# Designing a minibinder for a Longispora anti-anti-sigma factor

The target is an anti-anti-sigma factor from Longispora: MLRLVDGGERVTLVGRLDGQTVAGIREQLHAALAEGHGPLVVELSAVDIIDAAGLGMLVAAQQKAVRAGRRIVLRGTPARFARLLRATRLDRVLPDERALLAA

The starting binder is: EEDYADKLFLYFLFGRIDDKKFHDKKKKEFKKLKKKYPDPNSPKARKDLRKFVEDAQKEQGKEPSEGAKDYYVEVLKVFLKNN

Computed backbone of the complex, before any changes:
Amino acid sequence: MLRLVDGGERVTLVGRLDGQTVAGIREQLHAALAEGHGPLVVELSAVDIIDAAGLGMLVAAQQKAVRAGRRIVLRGTPARFARLLRATRLDRVLPDERALLAA
Amino acid sequence: EEDYADKLFLYFLFGRIDDKKFHDKKKKEFKKLKKKYPDPNSPKARKDLRKFVEDAQKEQGKEPSEGAKDYYVEVLKVFLKNN
Repeated sequence: MLRLVDGGERVTLVGRLDGQTVAGIREQLHAALAEGHGPLVVELSAVDIIDAAGLGMLVAAQQKAVRAGRRIVLRGTPARFARLLRATRLDRVLPDERALLAA
Repeated sequence: EEDYADKLFLYFLFGRIDDKKFHDKKKKEFKKLKKKYPDPNSPKARKDLRKFVEDAQKEQGKEPSEGAKDYYVEVLKVFLKNN
């Protein structure tokens, strides 16, 4: 199970975010972006595999969100992935939900 | 000189951090791409970044996935713009 959508304001991902799953997840994110308003929270706490295709899909989805006047933020990012985003400055592109709330 | 961010990014991108020979080679190639494309958004940059991914996957004995390669290129572009 790769997704739970909550009124277009939250998408919960489970299991893999990788080359095998990105096409389906992208469609779910695009649907959520079209349905809701404001920030789209992507919940990652139940994700156990994230690869570069998954990250690339999230980056592309963020570009689409911004064009639609919305923004993707991450919730429950696995610690190893969160460290990667900070060390590579990609947390500027895919901010944590807490960074949005603190602003 | 080697940047921690570049090293960590390439380990994430291609995995298998115990393959020192592979990663030393990819670090050199990546450094050349960074110098060649200060703006990674050109069609020429996209073509070379795509080949960089294809070569790395083939060298690891992986079959390239056409759809996934586009996403690998997107993350490479964004990394270059921010680093």

All structures and effects on binding described here are computed predictions rather than laboratory measurements.

## Candidate 1

Binder Val75, in helix 4, rests against target Leu55. What happens on mutating valine 75 to leucine?

The mutation is predicted to boost binding, and this candidate becomes the baseline. Leu75 touches both Leu55 and Ala52 of the target, while binder Phe12 gains target Ile50. The longer side chain probably fills this nonpolar patch better.

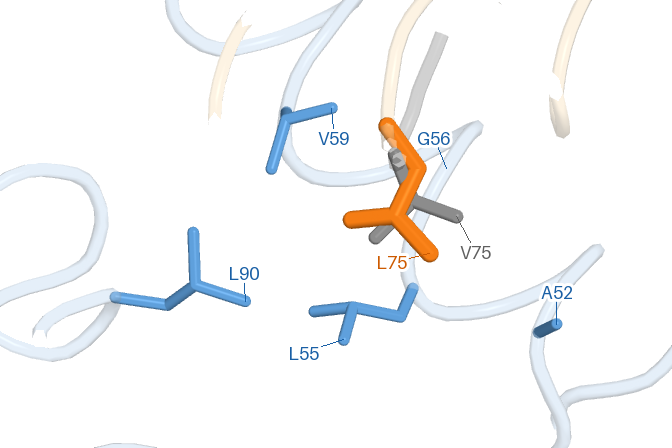
Valine 75 to leucine, with the old side chain gray, the new one orange, and target residues including Ala52 and Leu55 blue. Only one of the repeated predictions is pictured each time, with dashes for its possible hydrogen bonds; some don't hold up in repeat predictions, and the text doesn't count them.

## Candidate 2

Binder Tyr71, also in helix 4, covers target Val22, Gly56, Met57 and Ala60. How does tyrosine 71 to asparagine fare?

It is expected to reduce affinity, so the baseline stays. Of those target residues, Asn71 keeps only Gly56 and Met57, though binder Leu75 gains target Gly56. A small polar group seems a poor substitute for a broad ring.

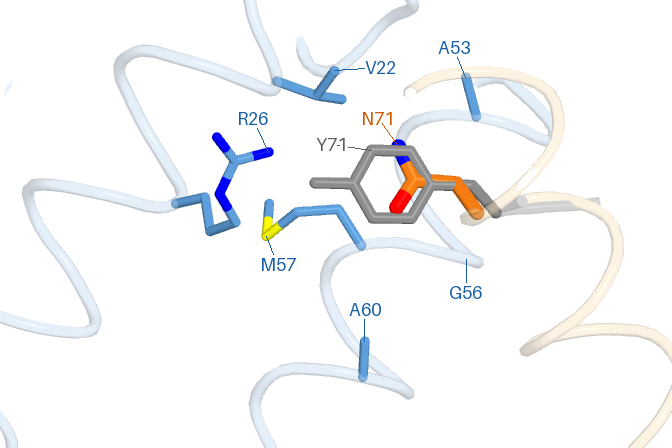
Tyrosine 71 to asparagine, beside target Val22, Gly56, Met57 and Ala60.

## Candidate 3

In binder helix 4, Gly67 has no stable contact, and Asn82 grazes target Arg89, Arg92 and Val93. What follows from glycine 67 to arginine with asparagine 82 to leucine?

Predicted binding is about the same, and neither mutation is kept. Leu82 nestles against target Arg89, Leu90, Arg92 and Val93, with a backbone hydrogen bond to that Arg89. Binder Arg67 lies near the similarly charged target Arg26, which might offset the added packing.

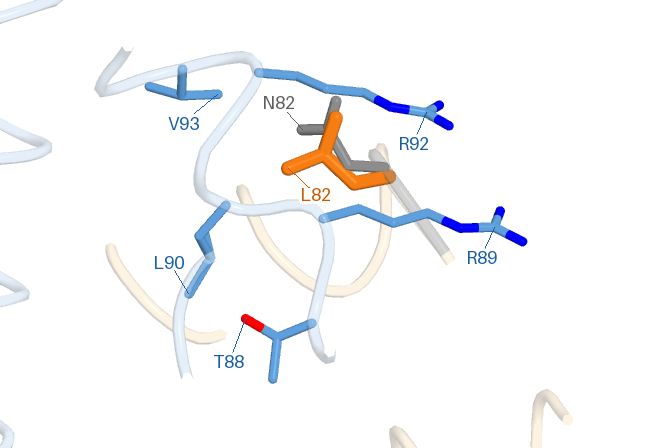
Asparagine 82 to leucine, beside target Arg89, Leu90, Arg92 and Val93.

## Candidate 4

Binder Tyr71 spreads around target Gly56, while binder Asn82 skims the region of target Arg89. What does pairing tyrosine 71 to asparagine with asparagine 82 to leucine do?

The pair is predicted to diminish binding and is dropped. Leu82 again adds packing and a backbone hydrogen bond, but Asn71 loses target Val22 and Ala60. Candidate 2 suggests the missing ring is responsible.

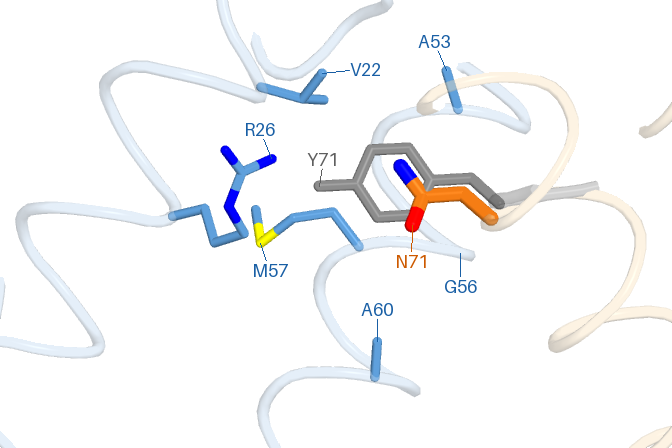
Tyrosine 71 to asparagine, with target Val22, Gly56, Met57 and Ala60.

## Candidate 5

At the same binder sites, facing target Gly56 and Arg89, what about tyrosine 71 to alanine with asparagine 82 to tyrosine?

Reduced affinity is expected, and the baseline stands. Tyr82 meets target Arg92 and Val93 and makes a backbone hydrogen bond to target Arg89, but Ala71 reaches only target Ala53 and Gly56. A ring at 82 apparently cannot make up for losing the one at 71.

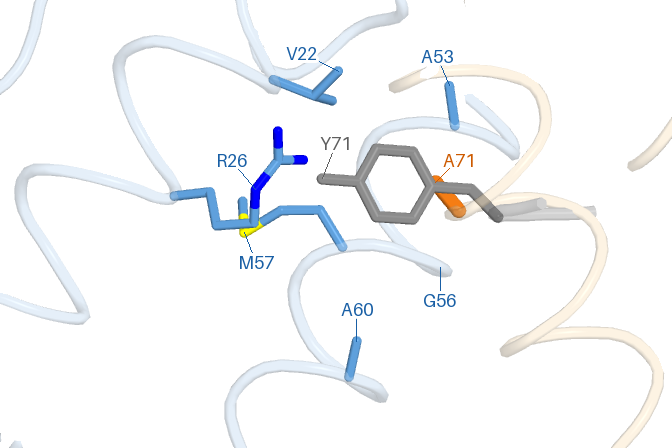
Tyrosine 71 to alanine, beside target Ala53, Gly56 and Met57.

## Candidate 6

Binder Gly67 lacks a steady partner, and Glu74, further along helix 4, brushes target Val59 and Gln63. What comes of glycine 67 to arginine with glutamate 74 to leucine?

Together they are expected to enhance affinity, and both enter the baseline. Leu74 lies against target Val59, Ala60 and Gln63, while Arg67 again approaches target Arg26. Leucine plausibly suits this largely nonpolar surface better than a carboxylate, though neither mutation is tested alone.

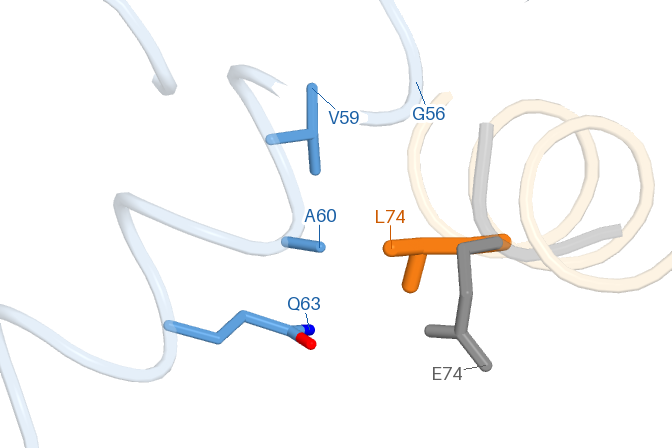
Glutamate 74 to leucine, beside target Val59, Ala60 and Gln63.

## Candidate 7

Binder Ala5 grazes target Ala87 and Thr88, and binder Leu75 contacts target Ala52, Leu55 and Gly56. Binder Arg67 and Asn82 sit near target Arg26 and Arg89, respectively. How do alanine 5 to glutamate, arginine 67 to asparagine, leucine 75 to methionine and asparagine 82 to threonine fare?

They are predicted to diminish binding sharply and are discarded. Glu5 forms a salt bridge with target Arg89, Asn67 has no lasting contact, and Thr82 touches only lightly. Met75 trades target Ala52 for Val59 and Leu90, which may disturb the central fit, but no single cause is isolated.

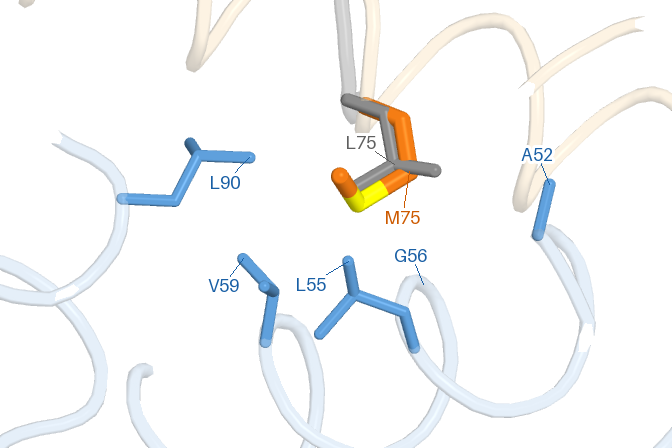
Leucine 75 to methionine, among target Ala52, Leu55, Val59 and Leu90.

## Candidate 8

In helix 1, binder Leu8 contacts target Leu84, and binder Leu13 skims target Ala52. Binder Arg67 neighbors target Arg26, and binder Asn83 hydrogen-bonds to the backbone of target Thr88. What results from leucine 8 to glutamate, leucine 13 to methionine, arginine 67 to leucine and asparagine 83 to glutamine?

Expected affinity hardly moves, so the baseline stays. Glu8 shifts to target Ala87, Met13 remains marginal, and Leu67 meets target Ala23. Gln83 loses the hydrogen bond, while binder Asn82 gains one to target Arg89. Gains and losses may cancel.

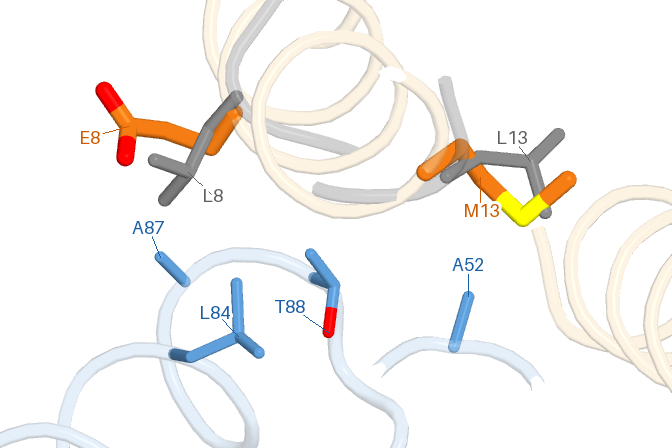
Leucine 8 to glutamate and leucine 13 to methionine, with target Ala52, Leu84 and Ala87.

## Candidate 9

Binder Phe9, in helix 1, leans on target Leu90. What is the effect of phenylalanine 9 to tyrosine?

This mutation is expected to reduce affinity greatly and is rejected. Tyr9 touches target Thr88 and Leu90, so the contacts do not explain the drop. Perhaps its hydroxyl is buried without a hydrogen-bonding partner.

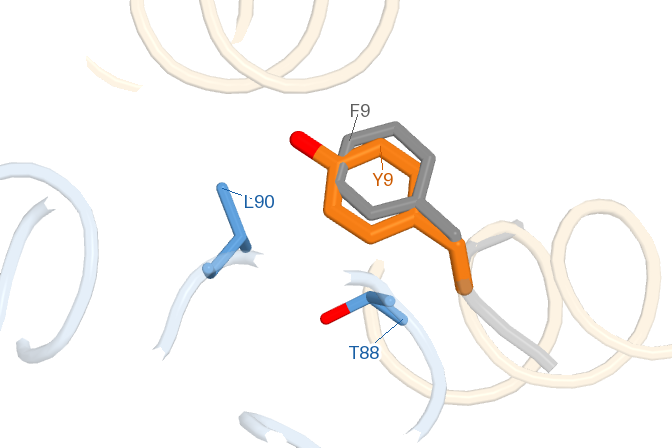
Phenylalanine 9 to tyrosine, beside target Thr88 and Leu90.

## Candidate 10

Binder Tyr71 and Leu74 cover the target helix around Ala60, while binder Phe79 and Asn83 engage target Thr88. What happens with tyrosine 71 to arginine, leucine 74 to alanine, phenylalanine 79 to histidine and asparagine 83 to aspartate?

Severely diminished binding is predicted, and none is kept. The binder cannot be placed reliably, so its new contacts are unknown. Removing several large hydrophobic groups at once probably undermines the interface.

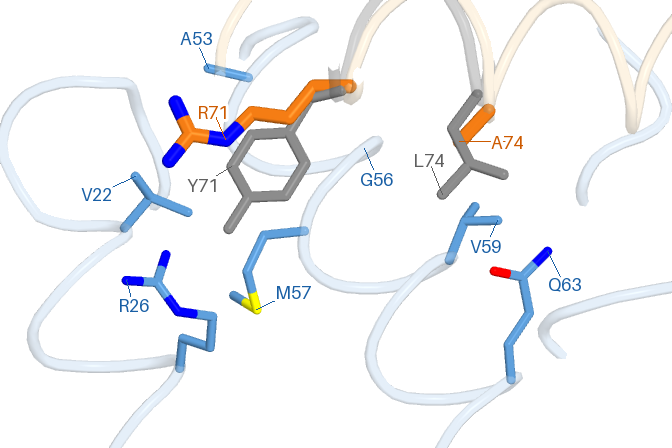
Tyrosine 71 to arginine and leucine 74 to alanine, with target Gly56, Met57, Val59 and Gln63.

## Candidate 11

Binder Tyr72 and Phe79 contact target Ala52 and Thr88, respectively, while binder Tyr4 and Asn82 brush the target near Ala87 and Arg89. What about tyrosine 4 to lysine, tyrosine 72 to tryptophan, phenylalanine 79 to glutamine and asparagine 82 to arginine?

The set is expected to reduce affinity steeply, leaving the baseline in place. Lys4 and Arg82 make little or no contact, and Trp72 stays on target Ala52. Gln79 hydrogen-bonds to the backbone of target Thr88, but binder Asn83 no longer does. The lost ring at 79 or added bulk at 72 could be responsible.

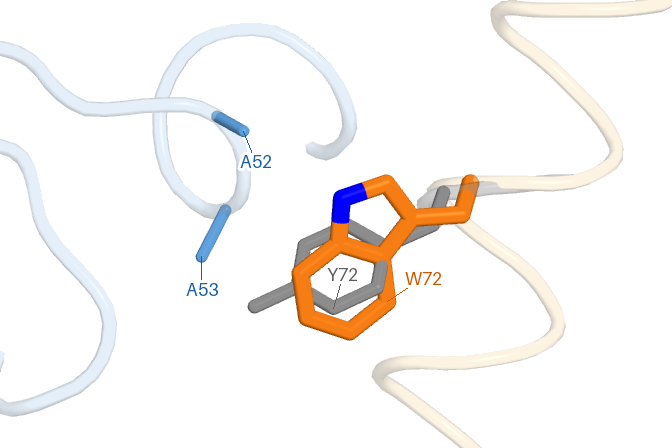
Tyrosine 72 to tryptophan, beside target Ala52 and Ala53.

## Candidate 12

With binder Tyr72 on target Ala52 and binder Phe79 on target Thr88, what do tyrosine 72 to tryptophan and phenylalanine 79 to tryptophan do?

They are predicted to diminish binding greatly and are set aside. Trp72 adds target Ala53, and Trp79 adds target Leu90, which binder Phe9 loses. The larger rings may displace their neighbors despite touching more of the target.

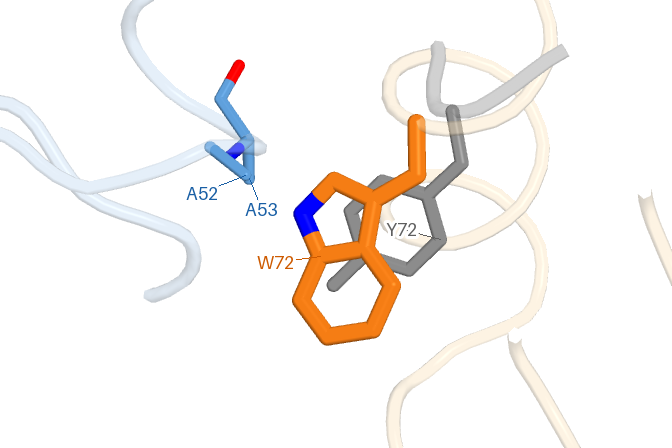
Tyrosine 72 to tryptophan, with target Ala52 and Ala53.

## Candidate 13

Binder Lys20, in helix 2, has no steady target contact, and binder Tyr72 touches target Ala52. How do lysine 20 to proline and tyrosine 72 to glutamine fare?

Predicted binding is essentially unchanged, and the baseline stays. Pro20 finds no partner, while Gln72 keeps target Ala52, suggesting that this contact needs no ring.

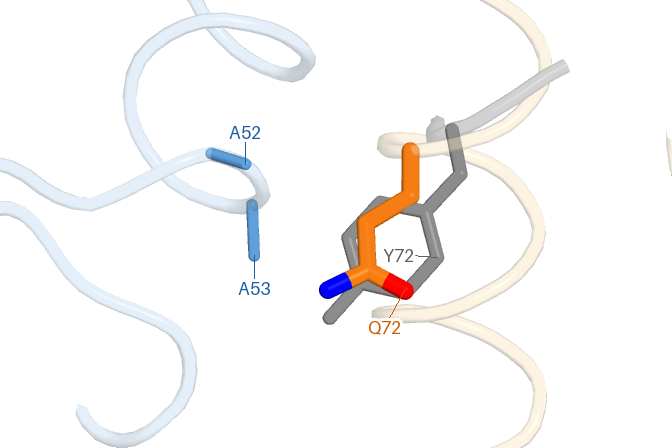
Tyrosine 72 to glutamine, beside target Ala52 and Ala53.

## Candidate 14

What does tyrosine 72 to glutamine do alone, where the binder meets target Ala52?

Expected affinity again holds level, and the candidate is not adopted. Gln72 preserves the contact, and its neighbors shift as in candidate 13, with binder Tyr71 gaining target Val22. The comparison suggests that Pro20 is also roughly neutral.

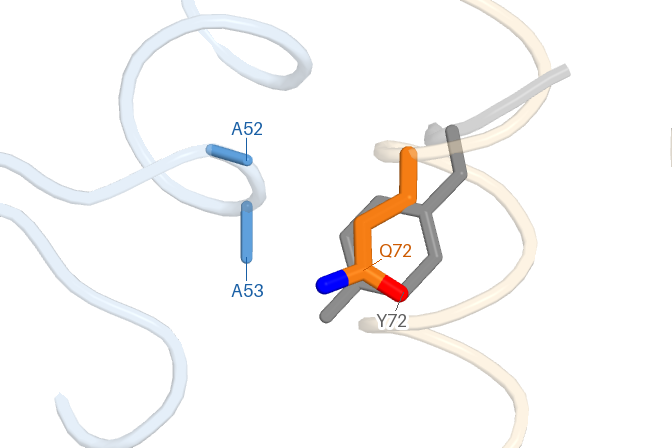
Tyrosine 72 to glutamine, with target Ala52 and Ala53.

## Candidate 15

Binder loop residues Arg16 and Tyr37 lack stable target contacts. Binder Tyr72 touches target Ala52, and binder Asn82 grazes target Arg89, Arg92 and Val93. What follows from arginine 16 to tyrosine, tyrosine 37 to asparagine, tyrosine 72 to glutamine and asparagine 82 to leucine?

The combination is predicted to boost binding, and all four join the baseline. Tyr16 brushes target Leu84, Asn37 stays unengaged, and Gln72 retains target Ala52. Leu82 fits against target Arg89, Leu90, Arg92 and Val93 and forms its backbone hydrogen bond. That packing may help, but Leu82 brings no net gain in candidates 3 and 4, so the accompanying mutations likely matter.

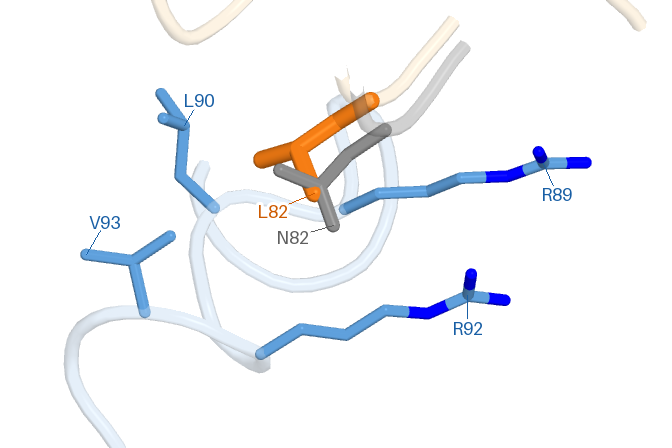
Asparagine 82 to leucine, among target Arg89, Leu90, Arg92 and Val93.

## Candidate 16

Binder Phe9 now rests on target Thr88. What does phenylalanine 9 to isoleucine do?

It is expected to reduce affinity, so Phe9 stays. Ile9 still touches target Thr88, but binder Leu82 loses target Arg92. A branched side chain probably fills this space less well than a flat ring.

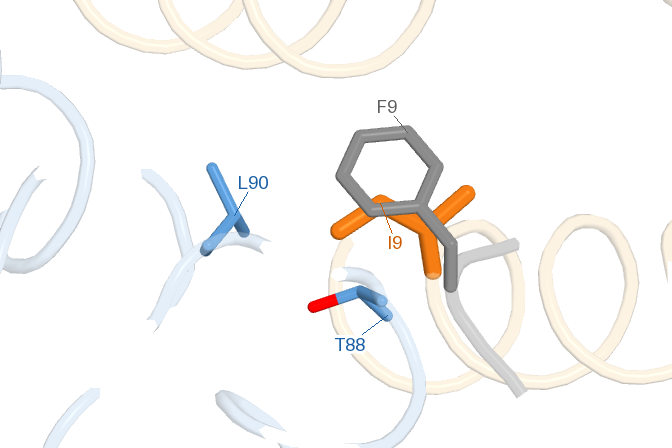
Phenylalanine 9 to isoleucine, beside target Thr88 and Leu90.

## Candidate 17

Binder Lys27 and Lys32, in helix 2, make no lasting target contact. What comes of lysine 27 to phenylalanine with lysine 32 to glutamate?

Little change in binding is predicted, and neither is retained. The new side chains also stay off the target, which likely explains the result.

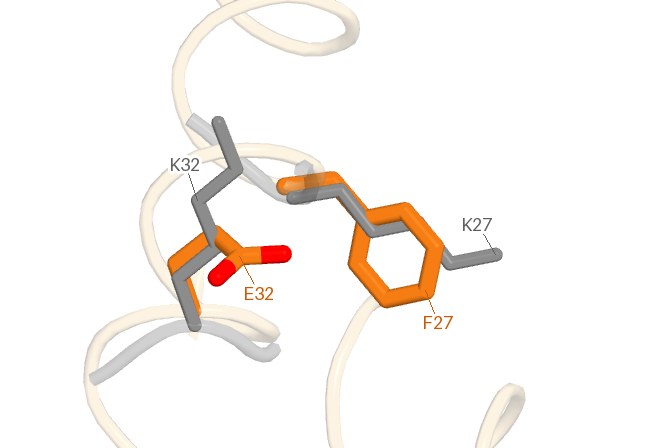
Lysine 27 to phenylalanine and lysine 32 to glutamate, with no target residue near enough to draw.

## Candidate 18

Binder Phe12, in helix 1, sits among target Asp51, Ala52, Leu55, Phe81 and Leu84. Binder Arg67, Leu74 and Leu75 face target Arg26, Val59 and Leu55, respectively. How do phenylalanine 12 to valine, arginine 67 to leucine, leucine 74 to glutamate and leucine 75 to alanine fare?

Diminished binding is predicted, and the baseline stands. Val12 loses target Leu55 and Phe81, Ala75 keeps only target Leu55, and Glu74 exchanges its packing for a hydrogen bond to target Gln63. Leu67 gains target Val22, Ala23 and Arg26, apparently too little to repay the thinner hydrophobic center.

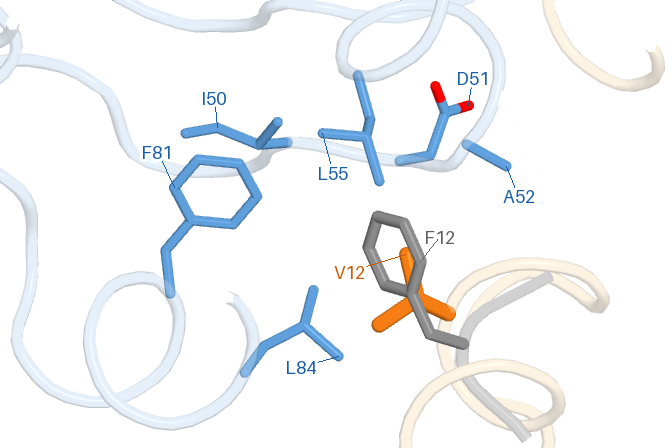
Phenylalanine 12 to valine, among target Asp51, Ala52, Leu55, Phe81 and Leu84.

## Candidate 19

Binder Asp18 lies in a loop without a steady target partner. What is the effect of aspartate 18 to lysine?

Affinity is expected to remain similar, and the mutation is not kept. Lys18 has no stable contact either, so the reversed charge is probably too remote to matter.

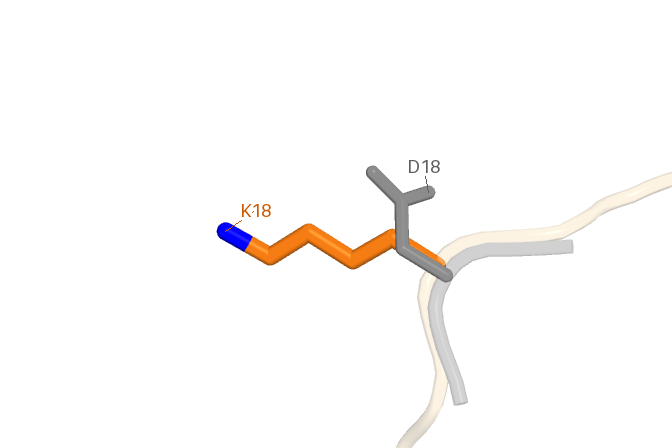
Aspartate 18 to lysine, with no target residue near enough to draw.

## What this target wants from a binder

The best design is candidate 15, which includes the mutations of candidates 1 and 6: EEDYADKLFLYFLFGYIDDKKFHDKKKKEFKKLKKKNPDPNSPKARKDLRKFVEDAQKEQGKEPSERAKDYQVLLLKVFLKLN

Its interface is modelled with confidence, and its mutations together are predicted to boost binding greatly over the start.

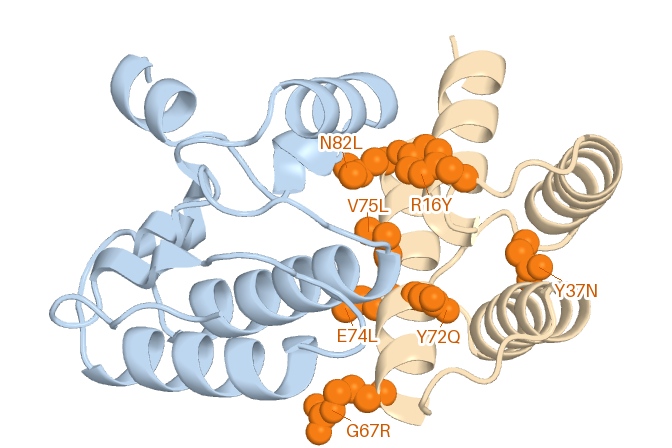
The final complex, with the target pale blue, the binder pale orange, and side chains that differ from the start as orange spheres.

The predictions favor a mostly hydrophobic face on binder helices 1 and 4. Single mutations give the clearest evidence: leucine at 75 against target Ala52 and Leu55, tyrosine at 71 across target Gly56 and Met57, and phenylalanine at 9 beside target Thr88. Combined mutations lend less direct support to binder Phe12, Leu74, Phe79 and Leu82. Binder position 72 accepts tyrosine or glutamine, and changes at the noncontacting positions 18, 20, 27 and 32 make little predicted difference.

The predictions disfavor shrinking binder Tyr71, adding a hydroxyl to binder Phe9 or replacing its ring, placing tryptophans at both 72 and 79, and trading central hydrophobic packing for small or polar side chains.